# Fitting two helices to a HEAT repeat protein

How do you cover a greasy patch that has charged residues all around it? Nonpolar side chains gain from being buried, while charges pay for leaving water unless they find a partner. This site, on a HEAT repeat protein from Methanomicrobiales, mixes both kinds, and a 72-residue minibinder has to accommodate them.

All structures and outcomes here are computed, with each change judged from a predicted interface rather than measured.

Target: MVTTYFCPRCWHHETRPIATCPRCGHDLAAEDILTYEERLLSALSHPIREHRMIAIEILGRLRYQKAVPQIARIVETESDYFLVREGLKALMRIGGPDCDKILTSLSQHHHSPLIRVLAEEFLQKGEPCHSRSQ

Starting binder: RESELEKLFERFENEVSSKFLKIENELLRMAEEALKEGDTEKLEKLERILTAMQRGYRKAYKAAFKMFFRPQ

Modelled complex:
């Protein structure tokens, strides 16, 4: 298995660690101070949907609270059904004080009827979005 | 060698991913129509198809491009 390193600025990837992105000149040595979770946050802006969905999934499994605002923005503004579904699953895993508000707003106001139904279904699964789900 | 791998990513995105997303969007449009018409049987069938397609596509996508994010 080969570890892949990527540039968070232009998404060029390498199989070796490098100090400077050969594609856009970004200083990759500065990325060494970022945590794994901080790198995943930047991946939420990846141009490929599947990469964004994978980053959302991992942030959810890590229960990374700092990801909530950006994932919430994704579910509130995006039209892509599966991207929004992945975002909602992550928000339910992470929890937090505003998840029920987000789900309620989506069920009432999202322009996609499929996403409105999806949000309603998540609301009916119980109380996943409370603080720490205690 | 890097240049060849980048060509493969671009080709996959241009030829495979775009066609998959087009079909996915057509099926999602049909699901919206079924929802509007109250045709729950058709909606459930379309959701099963879409779920199976998305699962297969995501698995194939990961296998083709290896995971880009790894824990330290």

The binder's first helix lies against the target's Tyr81, Phe82 and Leu114, and its second crosses Phe82 toward Glu50 and Ile54. Replacements always refer to the binder, and each variant is compared with the working design, the best so far.

## The first helix and the Leu114 patch

For the binder carrying Glu13Val + Glu32Met, predicted association is less favorable than for the starting design. Val13 gives up a faint contact with the target's Ile48, while Met32 covers the same target residues as the glutamate did, Pro113 and Leu114. The binder shifts and its Leu28 leaves Leu114, so the added hydrophobicity seems to buy little.

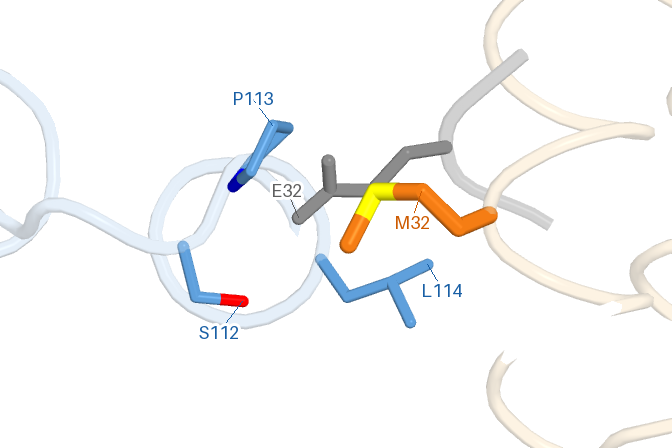
Glu32Met beside the target's Pro113 and Leu114, with the old side chain gray, the new one orange and target residues blue. Only one of the repeated predictions is pictured each time, with dashes for its possible hydrogen bonds; only those that persist from model to model count as bonds in the text.

## The second helix and the tail

Gln54Ile + Tyr61Leu sends predicted affinity far down, leaving no reliable placement on the target. Gln54 had rested on the target's Phe82, and Tyr61 on its Glu50 and His51, with a hydrogen bond to the histidine. Neither new side chain can hydrogen-bond, which may matter on so polar a surface.

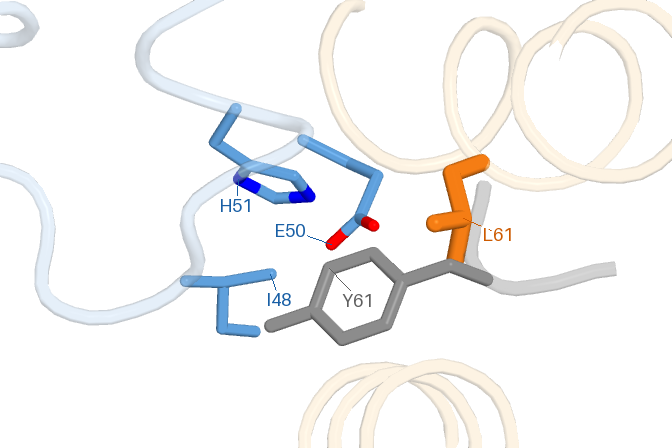
Tyr61Leu with the target's Ile48, Glu50 and His51.

With Glu6Gln + Met67His + Phe69Lys introduced, modelled affinity falls sharply and the docking becomes uncertain. Of the original residues, only Phe69, in the tail, had a steady partner, the target's Phe6. Trading that aromatic contact for a charge is a plausible cause.

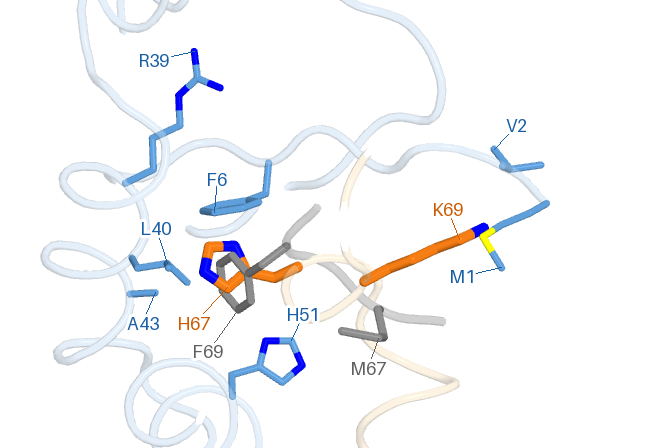
Met67His and Phe69Lys near the target's Phe6, Arg39 and Leu40.

The prediction is that Arg58Asp + Lys62Pro greatly lowers affinity, and no convincing complex forms. Arg58 had paired with the target's Glu57 and Glu86, which aspartate would repel. Lys62 had lain against the target's Ile54, and proline there probably disrupts the helix.

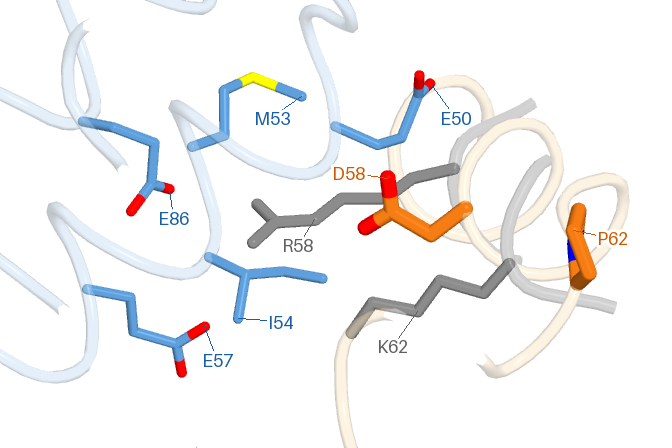
Arg58Asp and Lys62Pro facing the target's Ile54, Glu57 and Glu86.

Association is strongly disfavored in the model of Gln54Thr + Arg70Pro. The shorter Thr54 hardly reaches the target's Phe82, and Pro70 exchanges contact with its Met1 for a graze of Tyr36 and Arg39. The binder moves, and its Tyr61 loses the hydrogen bond to the target's His51. Thinner coverage of Phe82 may contribute.

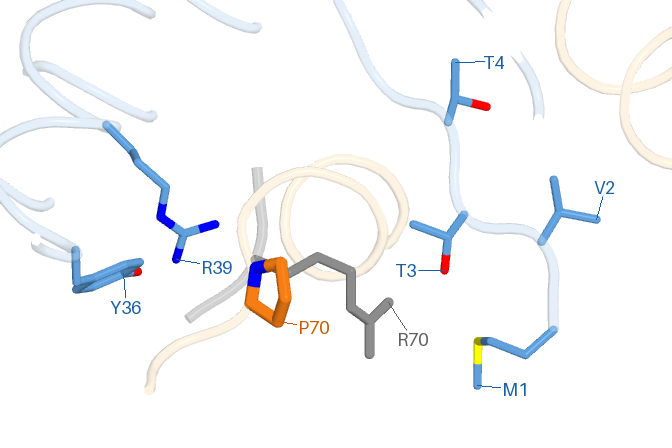
Arg70Pro near the target's Met1, Tyr36 and Arg39.

Arg58Leu + Lys62Arg moves predicted affinity up, and this variant becomes the working design. Leu58 surrenders the arginine's salt bridges and leans on the target's Glu50. Arg62 keeps the contact with the target's Ile54 and takes over the bridge to Glu57. The pair may divide the labor well, with leucine packing and arginine meeting the acid.

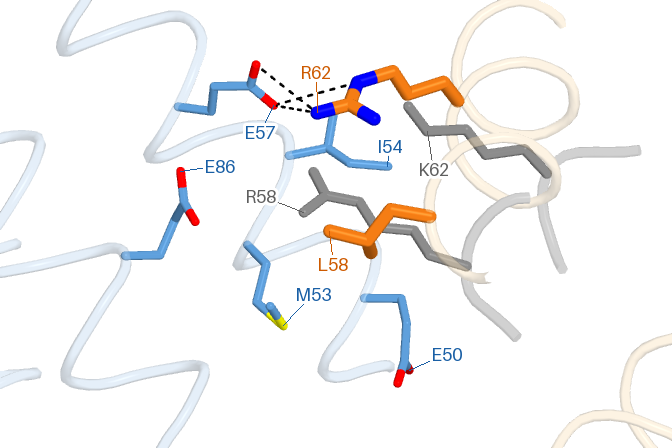
Arg58Leu and Lys62Arg with the target's Glu50, Ile54 and Glu57.

With Thr51Asp + Gln54Ile + Tyr61Leu, expected affinity falls. Asp51 turns a hydrogen bond to the target's Arg85 into salt bridges with Arg85 and Lys89, though it also approaches Glu86. Ile54 covers the target's Met53 and Phe82, while Leu61 misses its His51 and the binder shifts. The new bridges may only partly offset the other changes.

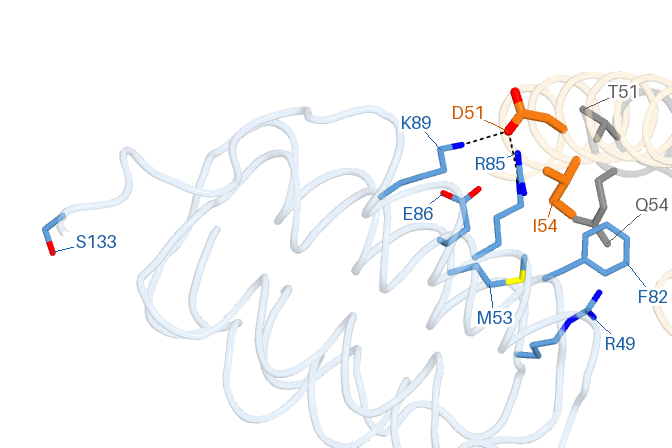
Gln54Ile and Thr51Asp near the target's Phe82, Arg85 and Lys89.

## The rim and the chain ends

Glu6His + Arg55His probably leaves predicted affinity unchanged, and it is not carried forward. His6 packs against and hydrogen-bonds to the target's His13, which glutamate only brushed. Position 55 has no steady partner before or after. An extra contact at the rim need not pay, perhaps because water competes for it.

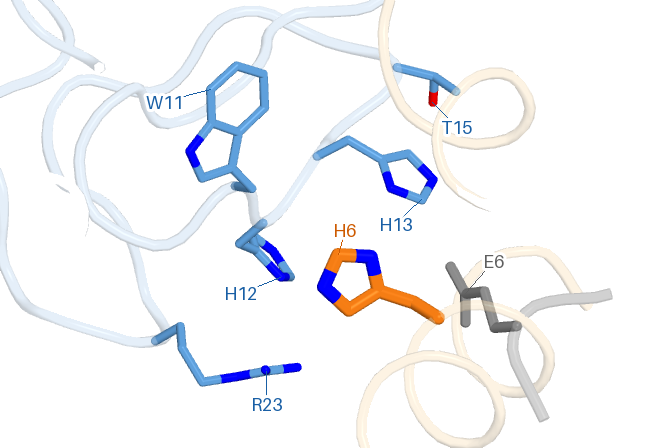
Glu6His beside the target's Trp11, His13 and Thr15.

The binder carrying Glu13Met + Arg62Trp is heavily disfavored in prediction and has no dependable docking position. Glu13 had only skimmed the target, but Arg62 had engaged both its Ile54 and Glu57. Tryptophan cannot pair charges with that acid and may be too bulky.

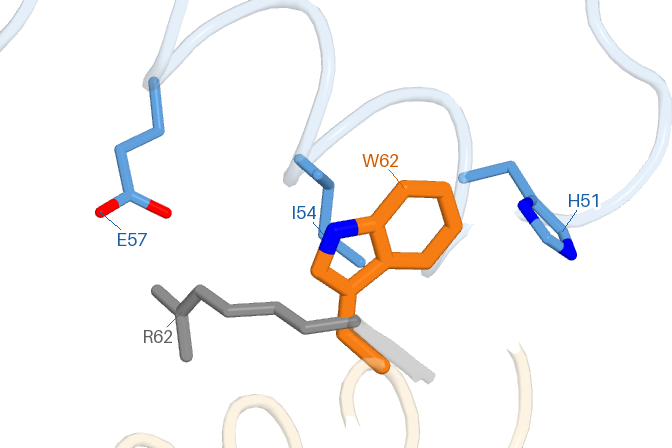
Arg62Trp with the target's His51, Ile54 and Glu57.

Computed affinity is up for Arg1Ser + Arg70Pro, which becomes the working design. Neither arginine had a steady partner in the design it replaces. Ser1 has none either, and Pro70 just grazes the target's Tyr36 and Arg39, so the contacts do not explain the gain. It does suggest that Gln54Thr was the liability in the earlier pairing with Arg70Pro.

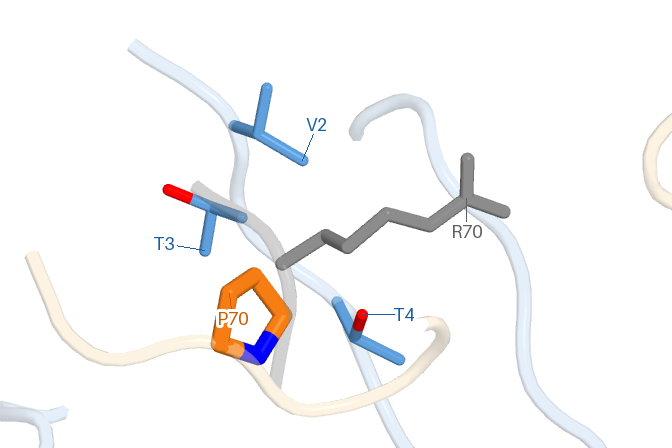
Arg70Pro near the target's Val2, Thr3 and Thr4.

## Around Phe82 and Arg85

Once Thr51Gln + Tyr61Phe + Phe69His is introduced, predicted affinity drops steeply. Gln51 loses the hydrogen bond to the target's Arg85, Phe61 moves from its Glu50 to His51, and His69 lets go of its Arg39. The binder's Phe65 also leaves the target's Leu40, Ile54 and Ile58. The losses are too widespread to assign to one replacement.

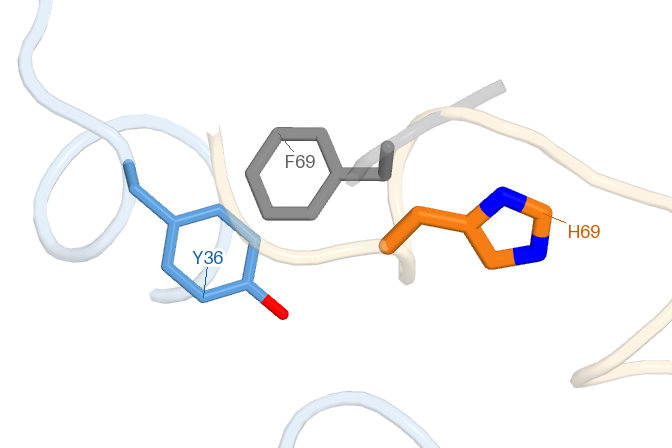
Phe69His beside the target's Tyr36.

On the current working design, Gln54Ile + Tyr61Leu is again predicted to cut affinity severely. The glutamine on the target's Phe82 and the tyrosine on its Glu50 are gone, and no credible complex emerges. The intervening improvements do not rescue this pair.

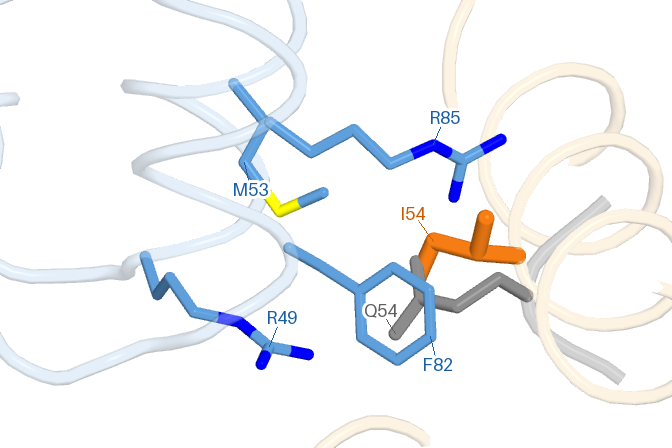
Gln54Ile with the target's Met53, Phe82 and Arg85.

For Leu21Arg + Glu24Leu + Thr51Asp, modelled association is favored, making this the working design. Arg21, where leucine made only slight contact, pairs with the target's Glu50 despite nearby Arg49. Leu24 stays on the target's Phe82, shedding both a salt bridge to Arg49 and a repulsion from Asp80. Asp51 bridges to the target's Arg85 and Lys89.

The binder resettles, with its Glu47 and Leu50 also reaching Arg85, while its Arg62 releases the target's Glu57. A nonpolar center with matched charges around it plausibly explains the gain, though the three replacements share the credit.

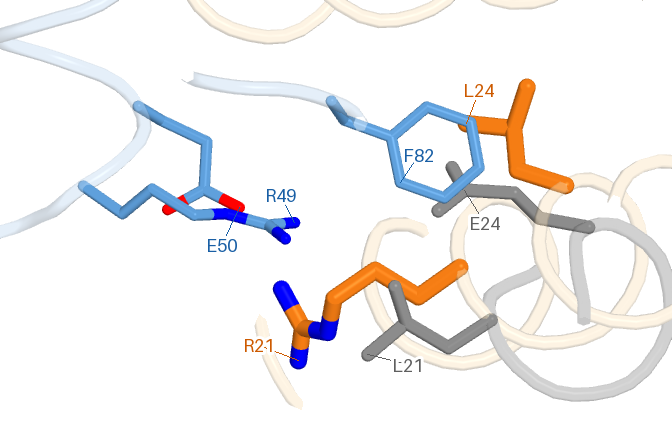
Glu24Leu and Leu21Arg with the target's Arg49, Glu50 and Phe82.

Gln54Ile + Tyr61Leu + Ala64Ile takes predicted affinity far down. Ile54 still touches the target's Phe82 but cannot keep the hydrogen bond that glutamine now makes to Glu86. Leu61 loses the target's His51, and position 64 still has no steady partner. The binder's Glu47 and Leu50 slip off the target's Arg85, apparently undoing part of the previous gain.

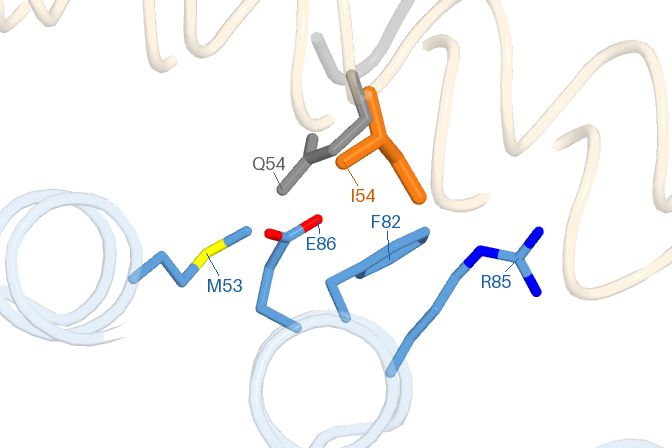
Gln54Ile among the target's Phe82, Arg85 and Glu86.

With Asp51Ser + Phe69His, expected affinity falls a long way. Serine scarcely reaches the target's Arg85 and forfeits the salt bridges to it and Lys89. Position 69 merely swaps one faint contact for another. The lost charge is the likelier explanation, although every variant replacing Phe69 has also fared badly.

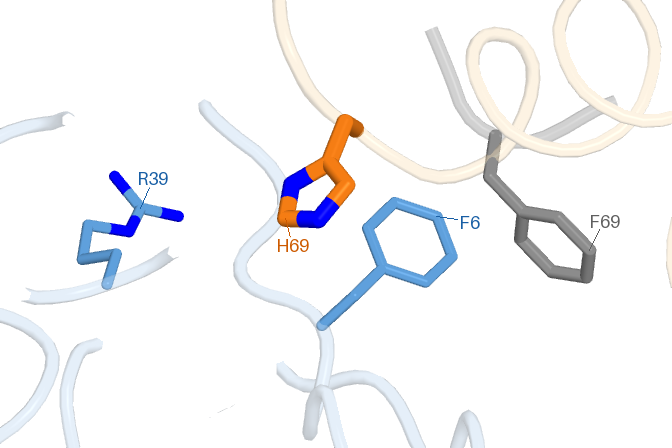
Phe69His near the target's Phe6 and Arg39.

## The edges of the two helices

Glu6Asp + Glu13Gly probably lowers affinity, according to the prediction. Position 6 trades a light touch on the target's His13 for one on Arg23, and position 13 has no steady contact either way. Both new residues favor helices less than glutamate does, which might explain why the binder shifts and its Leu50 leaves the target's Arg85.

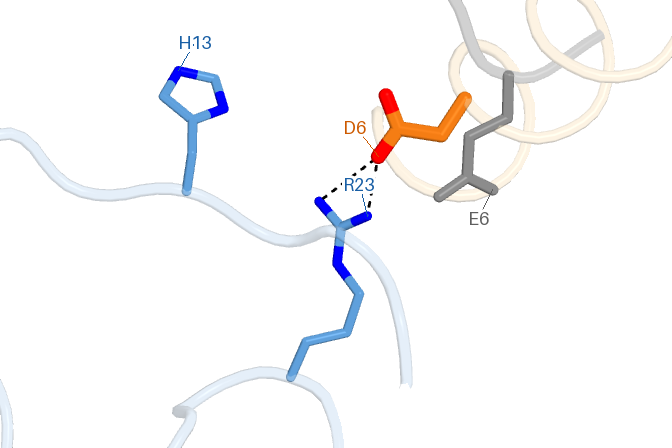
Glu6Asp with the target's His13 and Arg23.

For the binder carrying Glu2Pro + Glu47Arg, predicted association is much less favorable. Pro2 escapes the like charge of the target's Glu14 and moves from its Thr15 to His13. Arg47 finds the target's Glu121 but abandons a hydrogen bond to Tyr81 and a salt bridge to Arg85, and the binder's Leu50 leaves both too. The new bridge seems a poor substitute for that network.

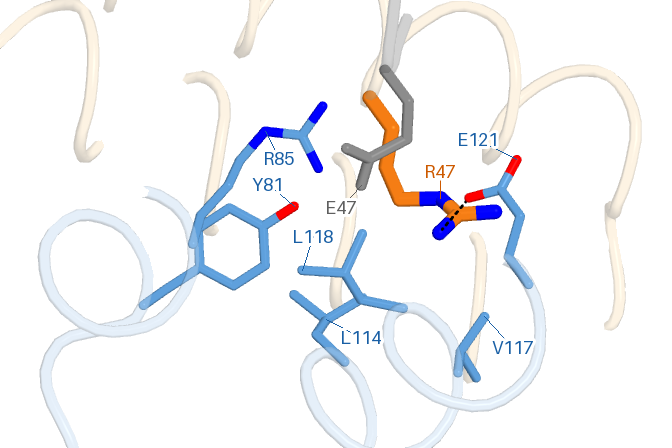
Glu47Arg with the target's Tyr81, Arg85 and Glu121.

## The whole interface

The best design carries Arg1Ser + Leu21Arg + Glu24Leu + Thr51Asp + Arg58Leu + Lys62Arg + Arg70Pro. It is predicted to bind far better than the starting design, with a confidently modelled interface.

Final binder: SESELEKLFERFENEVSSKFRKILNELLRMAEEALKEGDTEKLEKLERILDAMQRGYLKAYRAAFKMFFPPQ

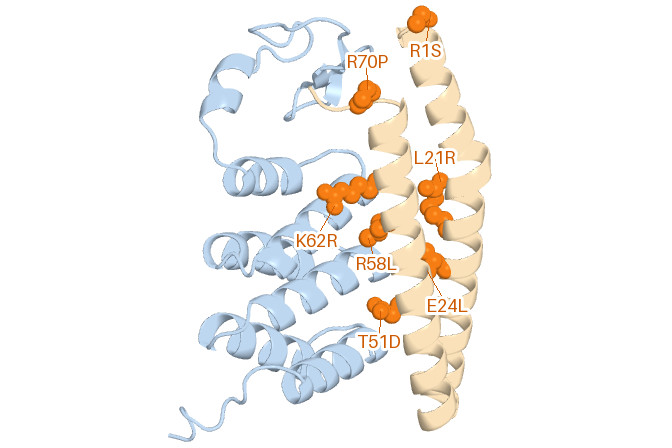
The final complex, with the target pale blue, the binder pale orange and side chains that differ from the start as orange spheres.

The predictions favor nonpolar cover for the target's hydrophobic residues: binder leucines 24, 28 and 50 around Tyr81 and Phe82, Ala31 and Leu35 on Leu114, Leu58 on Met53 and Ile54, and Phe65 on Phe6 and Trp11.

Around that core, they favor complementary polar groups. Acids at binder positions 47 and 51 meet the target's Arg85, with Asp51 also reaching Lys89. The binder's Arg21 pairs with the target's Glu50, and its Arg55 with Glu57 and Glu86. Binder Gln54, Tyr61 and Arg62 combine packing surface with polar ends and look worth keeping, as does Phe69.

Since every replacement came with others, these preferences remain inferences. The predictions argue against making binder positions 54 and 61 both aliphatic, removing the acids that face the target's Arg85, putting an acid at binder position 58, or placing proline, tryptophan or glycine where they may disturb a helix or its fit.